# Fitting a minibinder to a YqcC-like protein

How does a small helical protein grip a surface where aromatic and other nonpolar side chains lie among charged residues and loop backbone? Covering such a site displaces water, so the polar groups it buries need new partners. The target here is a YqcC-like domain-containing protein from a Gammaproteobacteria bacterium.

Target sequence: MPAFLDYQQLSSTLQQLEEELRRLGWWEETPPEPSALASTQPFHADTLAFQQWLQWIFIPRVRELIANEERLPGRCDITPMGEVAWREEQPEQVEPLLFLLRSLDRQLSSDT

Starting 83-residue binder: SEEEFKRRMRRLEAMLRELAVFPDGDEESLEEAEELIEELRDMARRLGIDSREREFLKDHVRAFHRMKPRILAEIAERRRRRR

Predicted structure:
């Protein structure tokens, strides 16, 4: 199975995730304050909601790996974190996001 | 207090986010996560945290235990290469 094809599908899934966050109004145009992004461990949970973590940390890091043709992480288990973070949201609003997270977990987990 | 439990749950979530996808983990990071899990379990018993919050803690603990053996293997491989 070619790694190049995996990168194309992964990139498409990340784009769909961005589009879904935009549709919900959760994609921010202005980045968080530099102190929120540069704070110490576990700084991003203290200052970033899960959807902000996706936008400002996760998506850029995976896109960078793809662009540089670097090895992908080999394991990913972020769906439960979305389920916890969005447990009080309307299910119909967040199910498309959770579907994409499940897809990312599958694509980024090498134990297929 | 219940506020402290929630703060530590958010800390565990942050640690798991990093360990789940971008592991630069070492034995100290795993020990920190395990200690925090123990503290949360103990607090949940003492404070009578409701069943929904206890199930969310269990979900995160399961995720941690799934990733731990692979992180330990990566640490061992790094040690072999440095020697």
């Amino acid at each position: 199975m070619p790694a190049f094809l995996d990168y194309q599908q992964l990139s498409s899934t990340l784009q769909q995730l961005e589009e879904e966050l935009r549709r919900l109004g959760w994609w921010e145009e202005t980045p968080p304050e530099p102190s929120a992004l540069a704070s110490t461990q576990p700084f991003h949970a203290d200052t970033l909601a899960f959807q902000q973590w996706l936008q400002w940390i996760f998506i850029p890091r995976v896109r960078e790996l793809i662009a540089n043709e670097e090895r992908l992480p080999g394991r990913c288990d972020i769906t439960p974190m979305g389920e916890v973070a969005w447990r009080e949201e309307q299910p119909e609003q967040v199910e498309p996001l959770l579907f994409l997270l499940r897809s990312l977990d599958r694509q980024l987990s090498s134990d297929t | 207090s219940e506020e402290e439990f929630k703060r530590r749950m958010r800390r565990l979530e942050a640690m798991l986010r990093e360990l789940a996808v971008f592991p630069d983990g070492d034995e100290e990071s795993l020990e920190e996560a395990e200690e925090l899990i123990e503290e949360l379990r103990d607090m949940a018993r003492r404070l009578g945290i409701d069943s929904r919050e206890r199930e969310f803690l269990k979900d995160h603990v399961r995720a941690f235990h799934r990733m731990k053996p692979r992180i330990l293997a990566e640490i061992a491989e790094r040690r072999r290469r440095r020697r």

All structures and binding outcomes below come from a model, not from measurement. Replacements are always in the binder, and each trial is built on and compared with the best design so far.

## Trial 1

What does R17L/F56L/E74Q do?

It reduces predicted binding. Originally, binder R17 rests against target F50, W53 and M81, binder F56 meets target V84 and R87, and binder E74 forms a salt bridge with target R75. The variant cannot be placed reliably, so its new contacts are unknown.

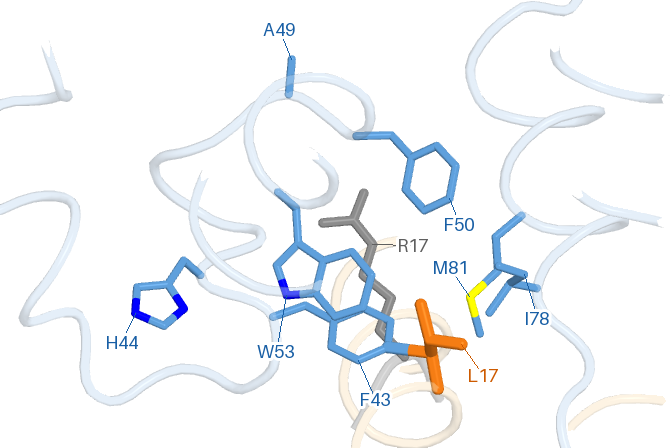
R17L near target F50, W53 and M81, with the old side chain gray, the new one orange and target residues blue. Here and below, any dashes link polar atoms that lie close in one sampled model; the description keeps to bonds found in a majority of the models.

## Trial 2

How does R17A/R66K/R70Q fare?

It is a poorer predicted binder. Binder R66 pairs with target D77, while binder R70 contacts target G74, R75 and D111. Glutamine cannot keep the salt bridge to D111, which may contribute, but the new arrangement is uncertain.

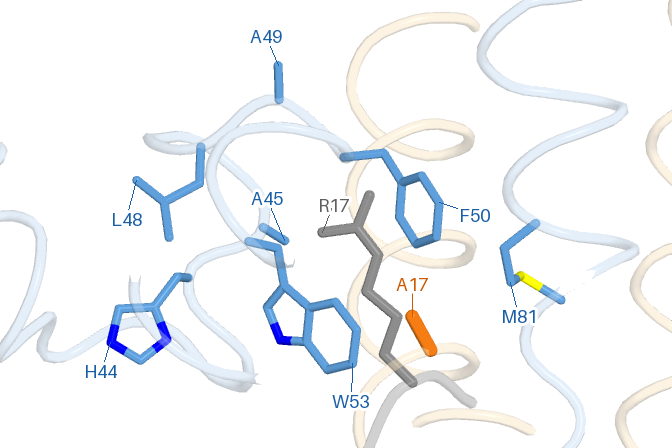
R17A beside target F50, W53 and M81.

## Trial 3

What follows from A14Y/L16Y/E18D?

The design is less likely to bind, by the model. Binder A14 sits against target A45, while binder L16 and E18 graze target M81 and W53, respectively. The tyrosines might crowd the first helix's contact face, though no dependable structure shows this.

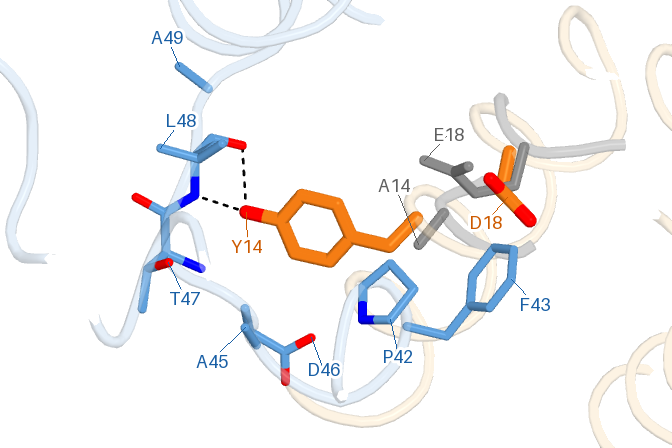
A14Y/E18D with target P42, F43 and A45.

## Trial 4

What happens with L16W/A20R/R70K?

Predicted binding is greatly reduced, and the binder's placement is unresolved. Binder A20 lies close to target R75, C76, D77 and M81, where arginine may not fit. This trial cannot separate that from the other replacements.

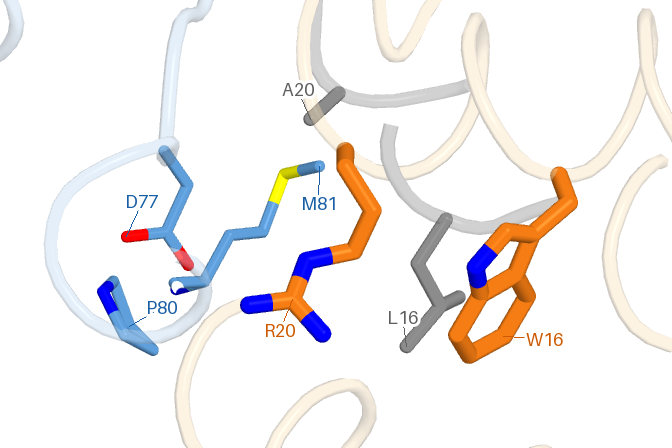
L16W/A20R near target D77, P80 and M81.

## Trial 5

How does R17Q/L19Q/P23Y compare?

It is inferior by the score. Target R75 originally hydrogen-bonds with binder L19 and touches binder P23. That bond involves backbone and need not depend on leucine. Losing proline might loosen the binder's loop, but the variant's geometry is too uncertain to tell.

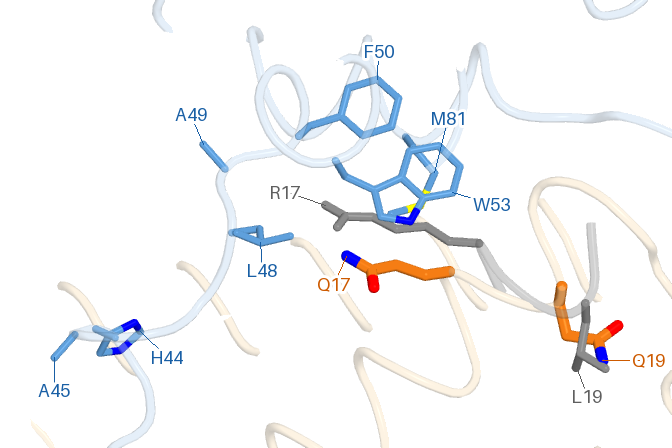
R17Q/L19Q with target F50, W53 and M81.

## Trial 6

What is the effect of A14Y/R17E/R70F?

It is predicted to impair binding. Phenylalanine cannot reproduce binder R70's polar bonds to target G74 and D111, and glutamate may suit target F50 and W53 poorly. Both are inferences, since no reliable complex emerges.

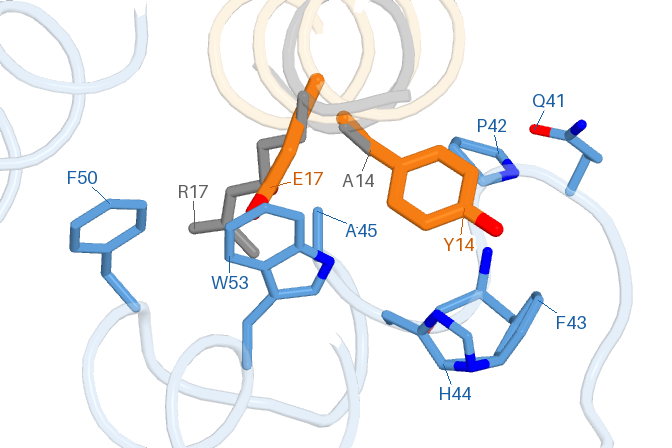
A14Y/R17E laid onto the earlier design's pose, near target A45, F50 and W53.

## Trial 7

Does R17F/E18F/F22V change the prediction?

Predicted binding is reduced, with no trustworthy new contacts. Binder F22 reaches from a loop to target F58, R61, V62 and P73. Valine would probably cover less of this patch, though the added phenylalanines could also matter.

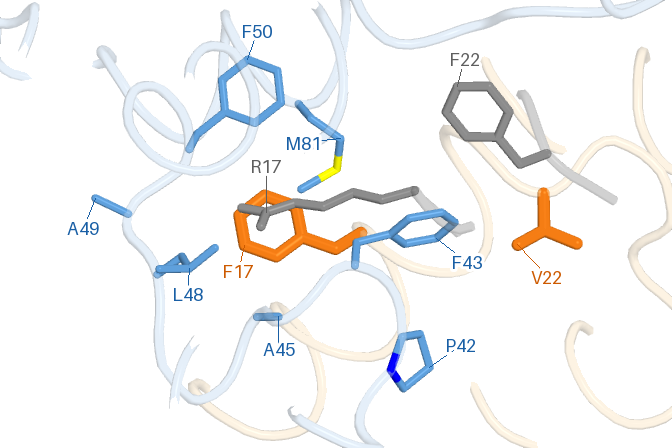
R17F/F22V with target F43, F50 and M81.

## Trial 8

What comes of L19Y/F56H?

The model finds it less likely to bind. The replaced residues lie at separate spots: binder L19 by target R75, and binder F56 by target V84 and R87. With the variant's position unsettled, contacts do not explain the result.

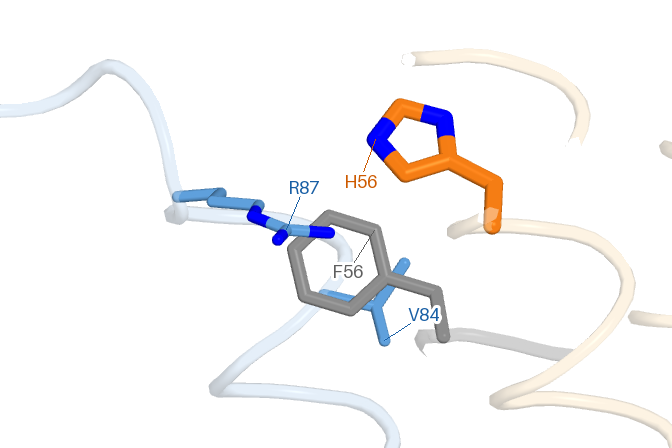
F56H beside target V84 and R87.

## Trial 9

How does R10I/R17V perform?

It gives a poorer predicted binder of uncertain orientation. Binder R10 has no consistent partner, so suspicion falls on position 17, where valine offers less reach toward target F50, W53 and M81 and suits a helix less well.

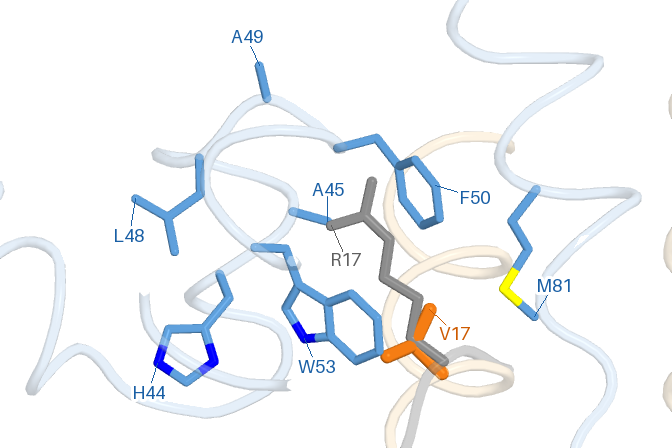
R17V laid onto the earlier design's pose, near target F50, W53 and M81.

## Trial 10

What does R17L do alone?

It is predicted to impair binding. Leucine apparently cannot stand in for arginine against target F50, W53 and M81, despite their nonpolar character; no dependable structure shows why. The starting sequence remains the best design so far.

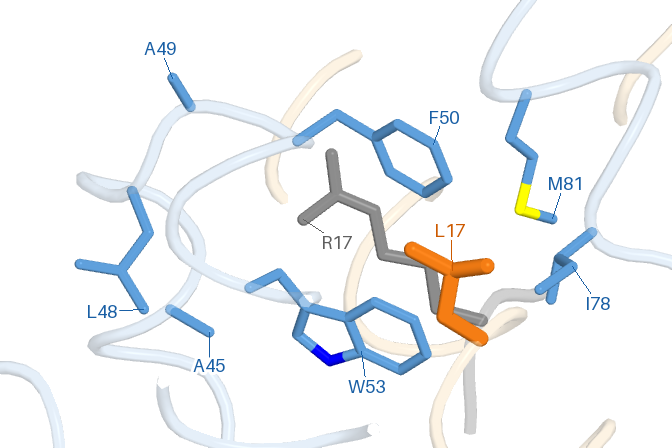
R17L among target F50, W53, I78 and M81.

## Trial 11

Where does F22Y/F56D lead?

Predicted binding is essentially unchanged, and the pair is not kept. Binder Y22 hydrogen-bonds to target R61 but gives up packing with target F58, V62 and P73. Binder D56 loses touch with target V84 and R87, while binder D59 gains a salt bridge to that arginine. Gains and losses may cancel.

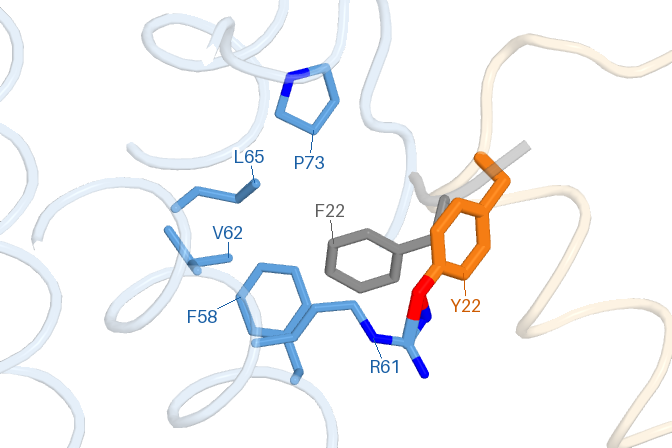
F22Y with target F58, R61, V62 and P73.

## Trial 12

What happens with M15Y/E18N?

Predicted binding is improved, and both replacements carry forward. Binder M15 only brushes target P42, whereas Y15 lies against both P42 and F43 of the target. Binder N18 makes light contact, as E18 does. Elsewhere, binder F22 and D26 gain polar bonds to target R75. The broader contact may help, but neither replacement is tested alone.

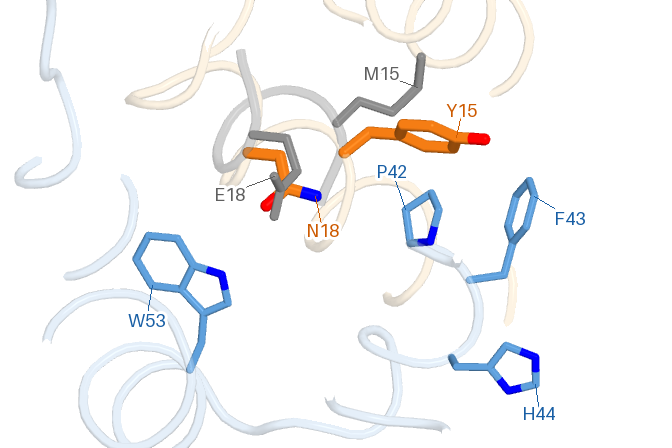
M15Y/E18N near target P42, F43 and W53.

## Trial 13

How does A20R fare by itself?

It is far less likely to bind, by the model, and has no reliable placement. The backbone of binder A20 hydrogen-bonds to that of target D77. Such a close approach probably leaves no room for arginine, which also fits trial 4.

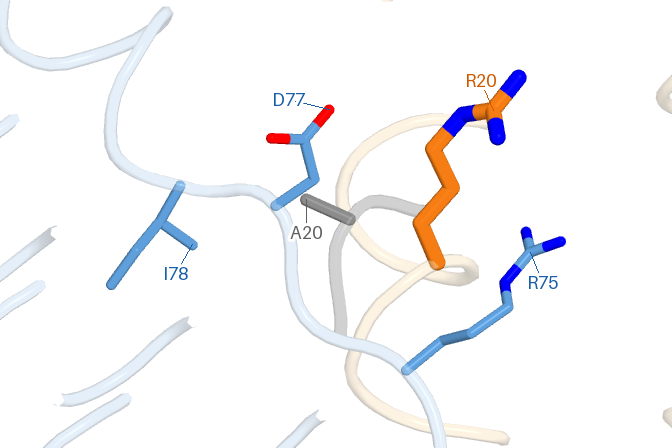
A20R beside target R75, D77 and I78.

## Trial 14

What does P23Q/M67R bring?

The result is inferior by the score. Binder R67 turns a faint contact with target D77 into a salt bridge and a hydrogen bond, and binder Q23 skims target R75 as proline does. However, binder L16 loses its packing with target M81. That loss, or a looser loop, may outweigh the new bonds.

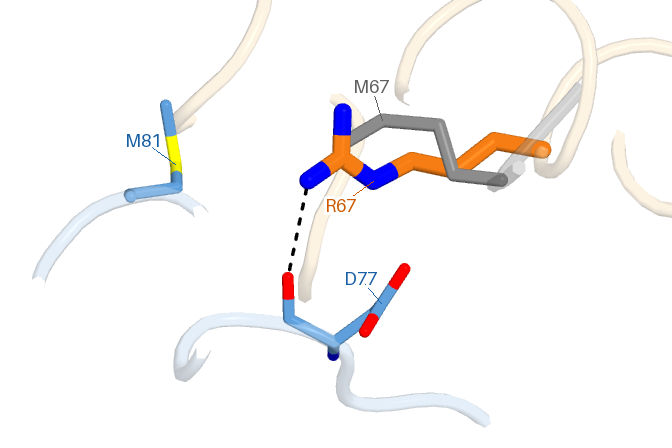
M67R with target D77 and M81.

## Trial 15

What is the effect of F56K?

It is a better predicted binder and becomes the best design so far. On the binder's third helix, F56 leans on target R87, whereas K56 only grazes target V84 and R87. These contacts do not explain the gain; lysine may simply suit a partly exposed position.

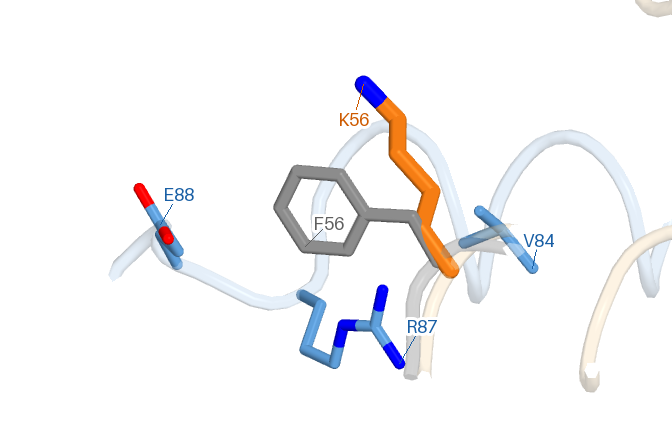
F56K near target V84, R87 and E88.

## Trial 16

How does A14N/R17A/A63I compare?

Predicted binding is greatly improved, and all three are kept. Binder N14 hydrogen-bonds to the backbone of target A45 and L48, which alanine's side chain cannot do. Binder A17 loses arginine's bond to that L48 but still meets target F50 and W53. Binder I63 reaches target P80 and M81, where A63 has no lasting contact.

Asparagine may take over arginine's backbone bond, which could explain why R17A is accommodated here yet belongs to a poorer predicted binder in trial 2. Individual contributions remain unknown.

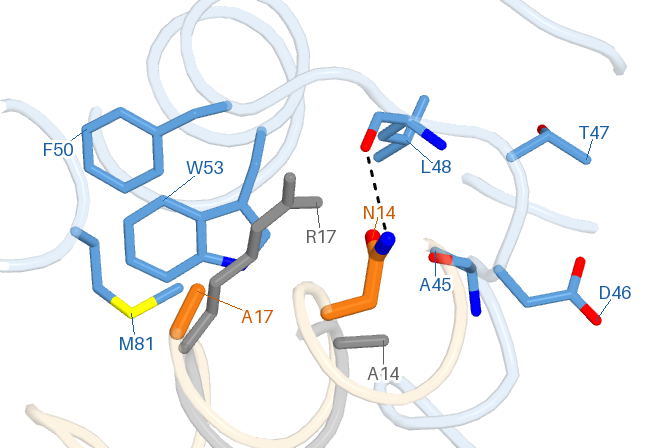
A14N/R17A with target A45, L48, F50 and W53.

## Trial 17

Does R52H alter the prediction?

Predicted binding stays about level, so binder R52 remains. Its salt bridge to target E88 gives way to a hydrogen bond and packing from histidine, apparently a comparable exchange.

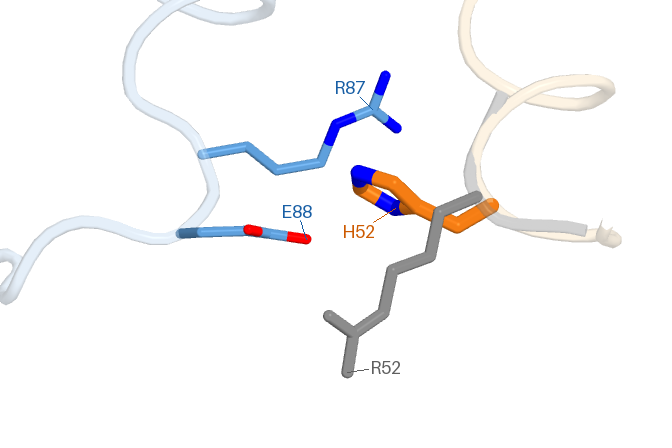
R52H beside target R87 and E88.

## Trial 18

What follows from G25F/E55K/E74Y?

It is predicted to impair binding severely and is not kept. Binder Y74 loses glutamate's salt bridge to target R75, and binder F22 loses its backbone bond to the same arginine. Binder K55 swaps negative for positive charge near target R87, while binder F25, like glycine, finds no steady partner. Poorer charge matching is a plausible cause.

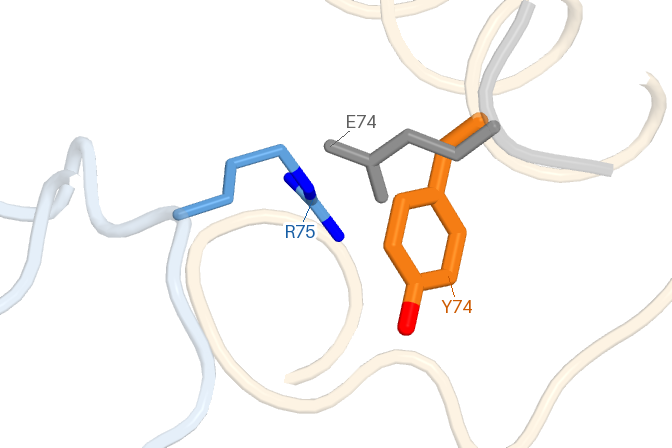
E74Y beside target R75.

## What does this target want from a binder?

The overall best design comes from trial 16. It carries A14N/M15Y/R17A/E18N/F56K/A63I and is a far better predicted binder than the start, with a confidently modelled interface.

Final sequence: SEEEFKRRMRRLENYLANLAVFPDGDEESLEEAEELIEELRDMARRLGIDSREREKLKDHVRIFHRMKPRILAEIAERRRRRR

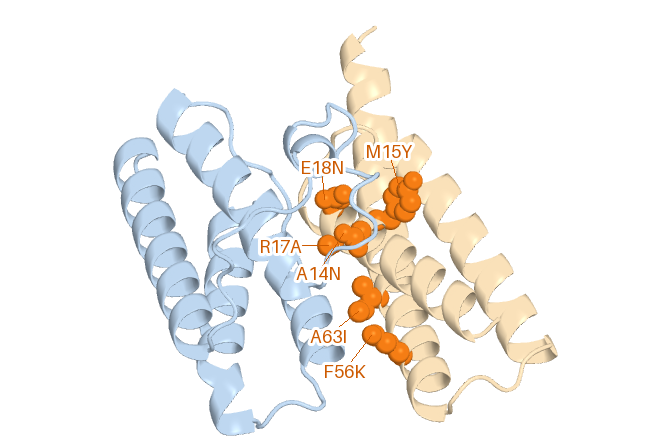
The final complex, with the target pale blue, the binder pale orange and side chains that differ from the start as orange spheres.

The predictions favor nonpolar cover for the target's aromatic patch of F50, W53 and F58, supplied by binder A17, V21 and F22. Aliphatic binder L16 and I63 cover target M81. Short polar side chains suit the neighboring groups: binder N14 bonds to the backbone of target A45 and L48, and binder N18 to target W53. Support for binder N14, A17 and I63 applies to the set, as it does for Y15 with N18.

They also favor a small residue at binder position 20, where the backbones meet, and lysine over phenylalanine at binder position 56. Opposite charges line the modelled interface: binder D26 and E74 face target R75, binder R66 faces target D77, binder D59 faces target R87, and binder R52 faces target E88.

The clearest replacements to avoid, by the model, are A20R and, in the starting design, R17L. Replacing binder R70 or E74 also looks unfavorable, although that evidence comes only from combined replacements.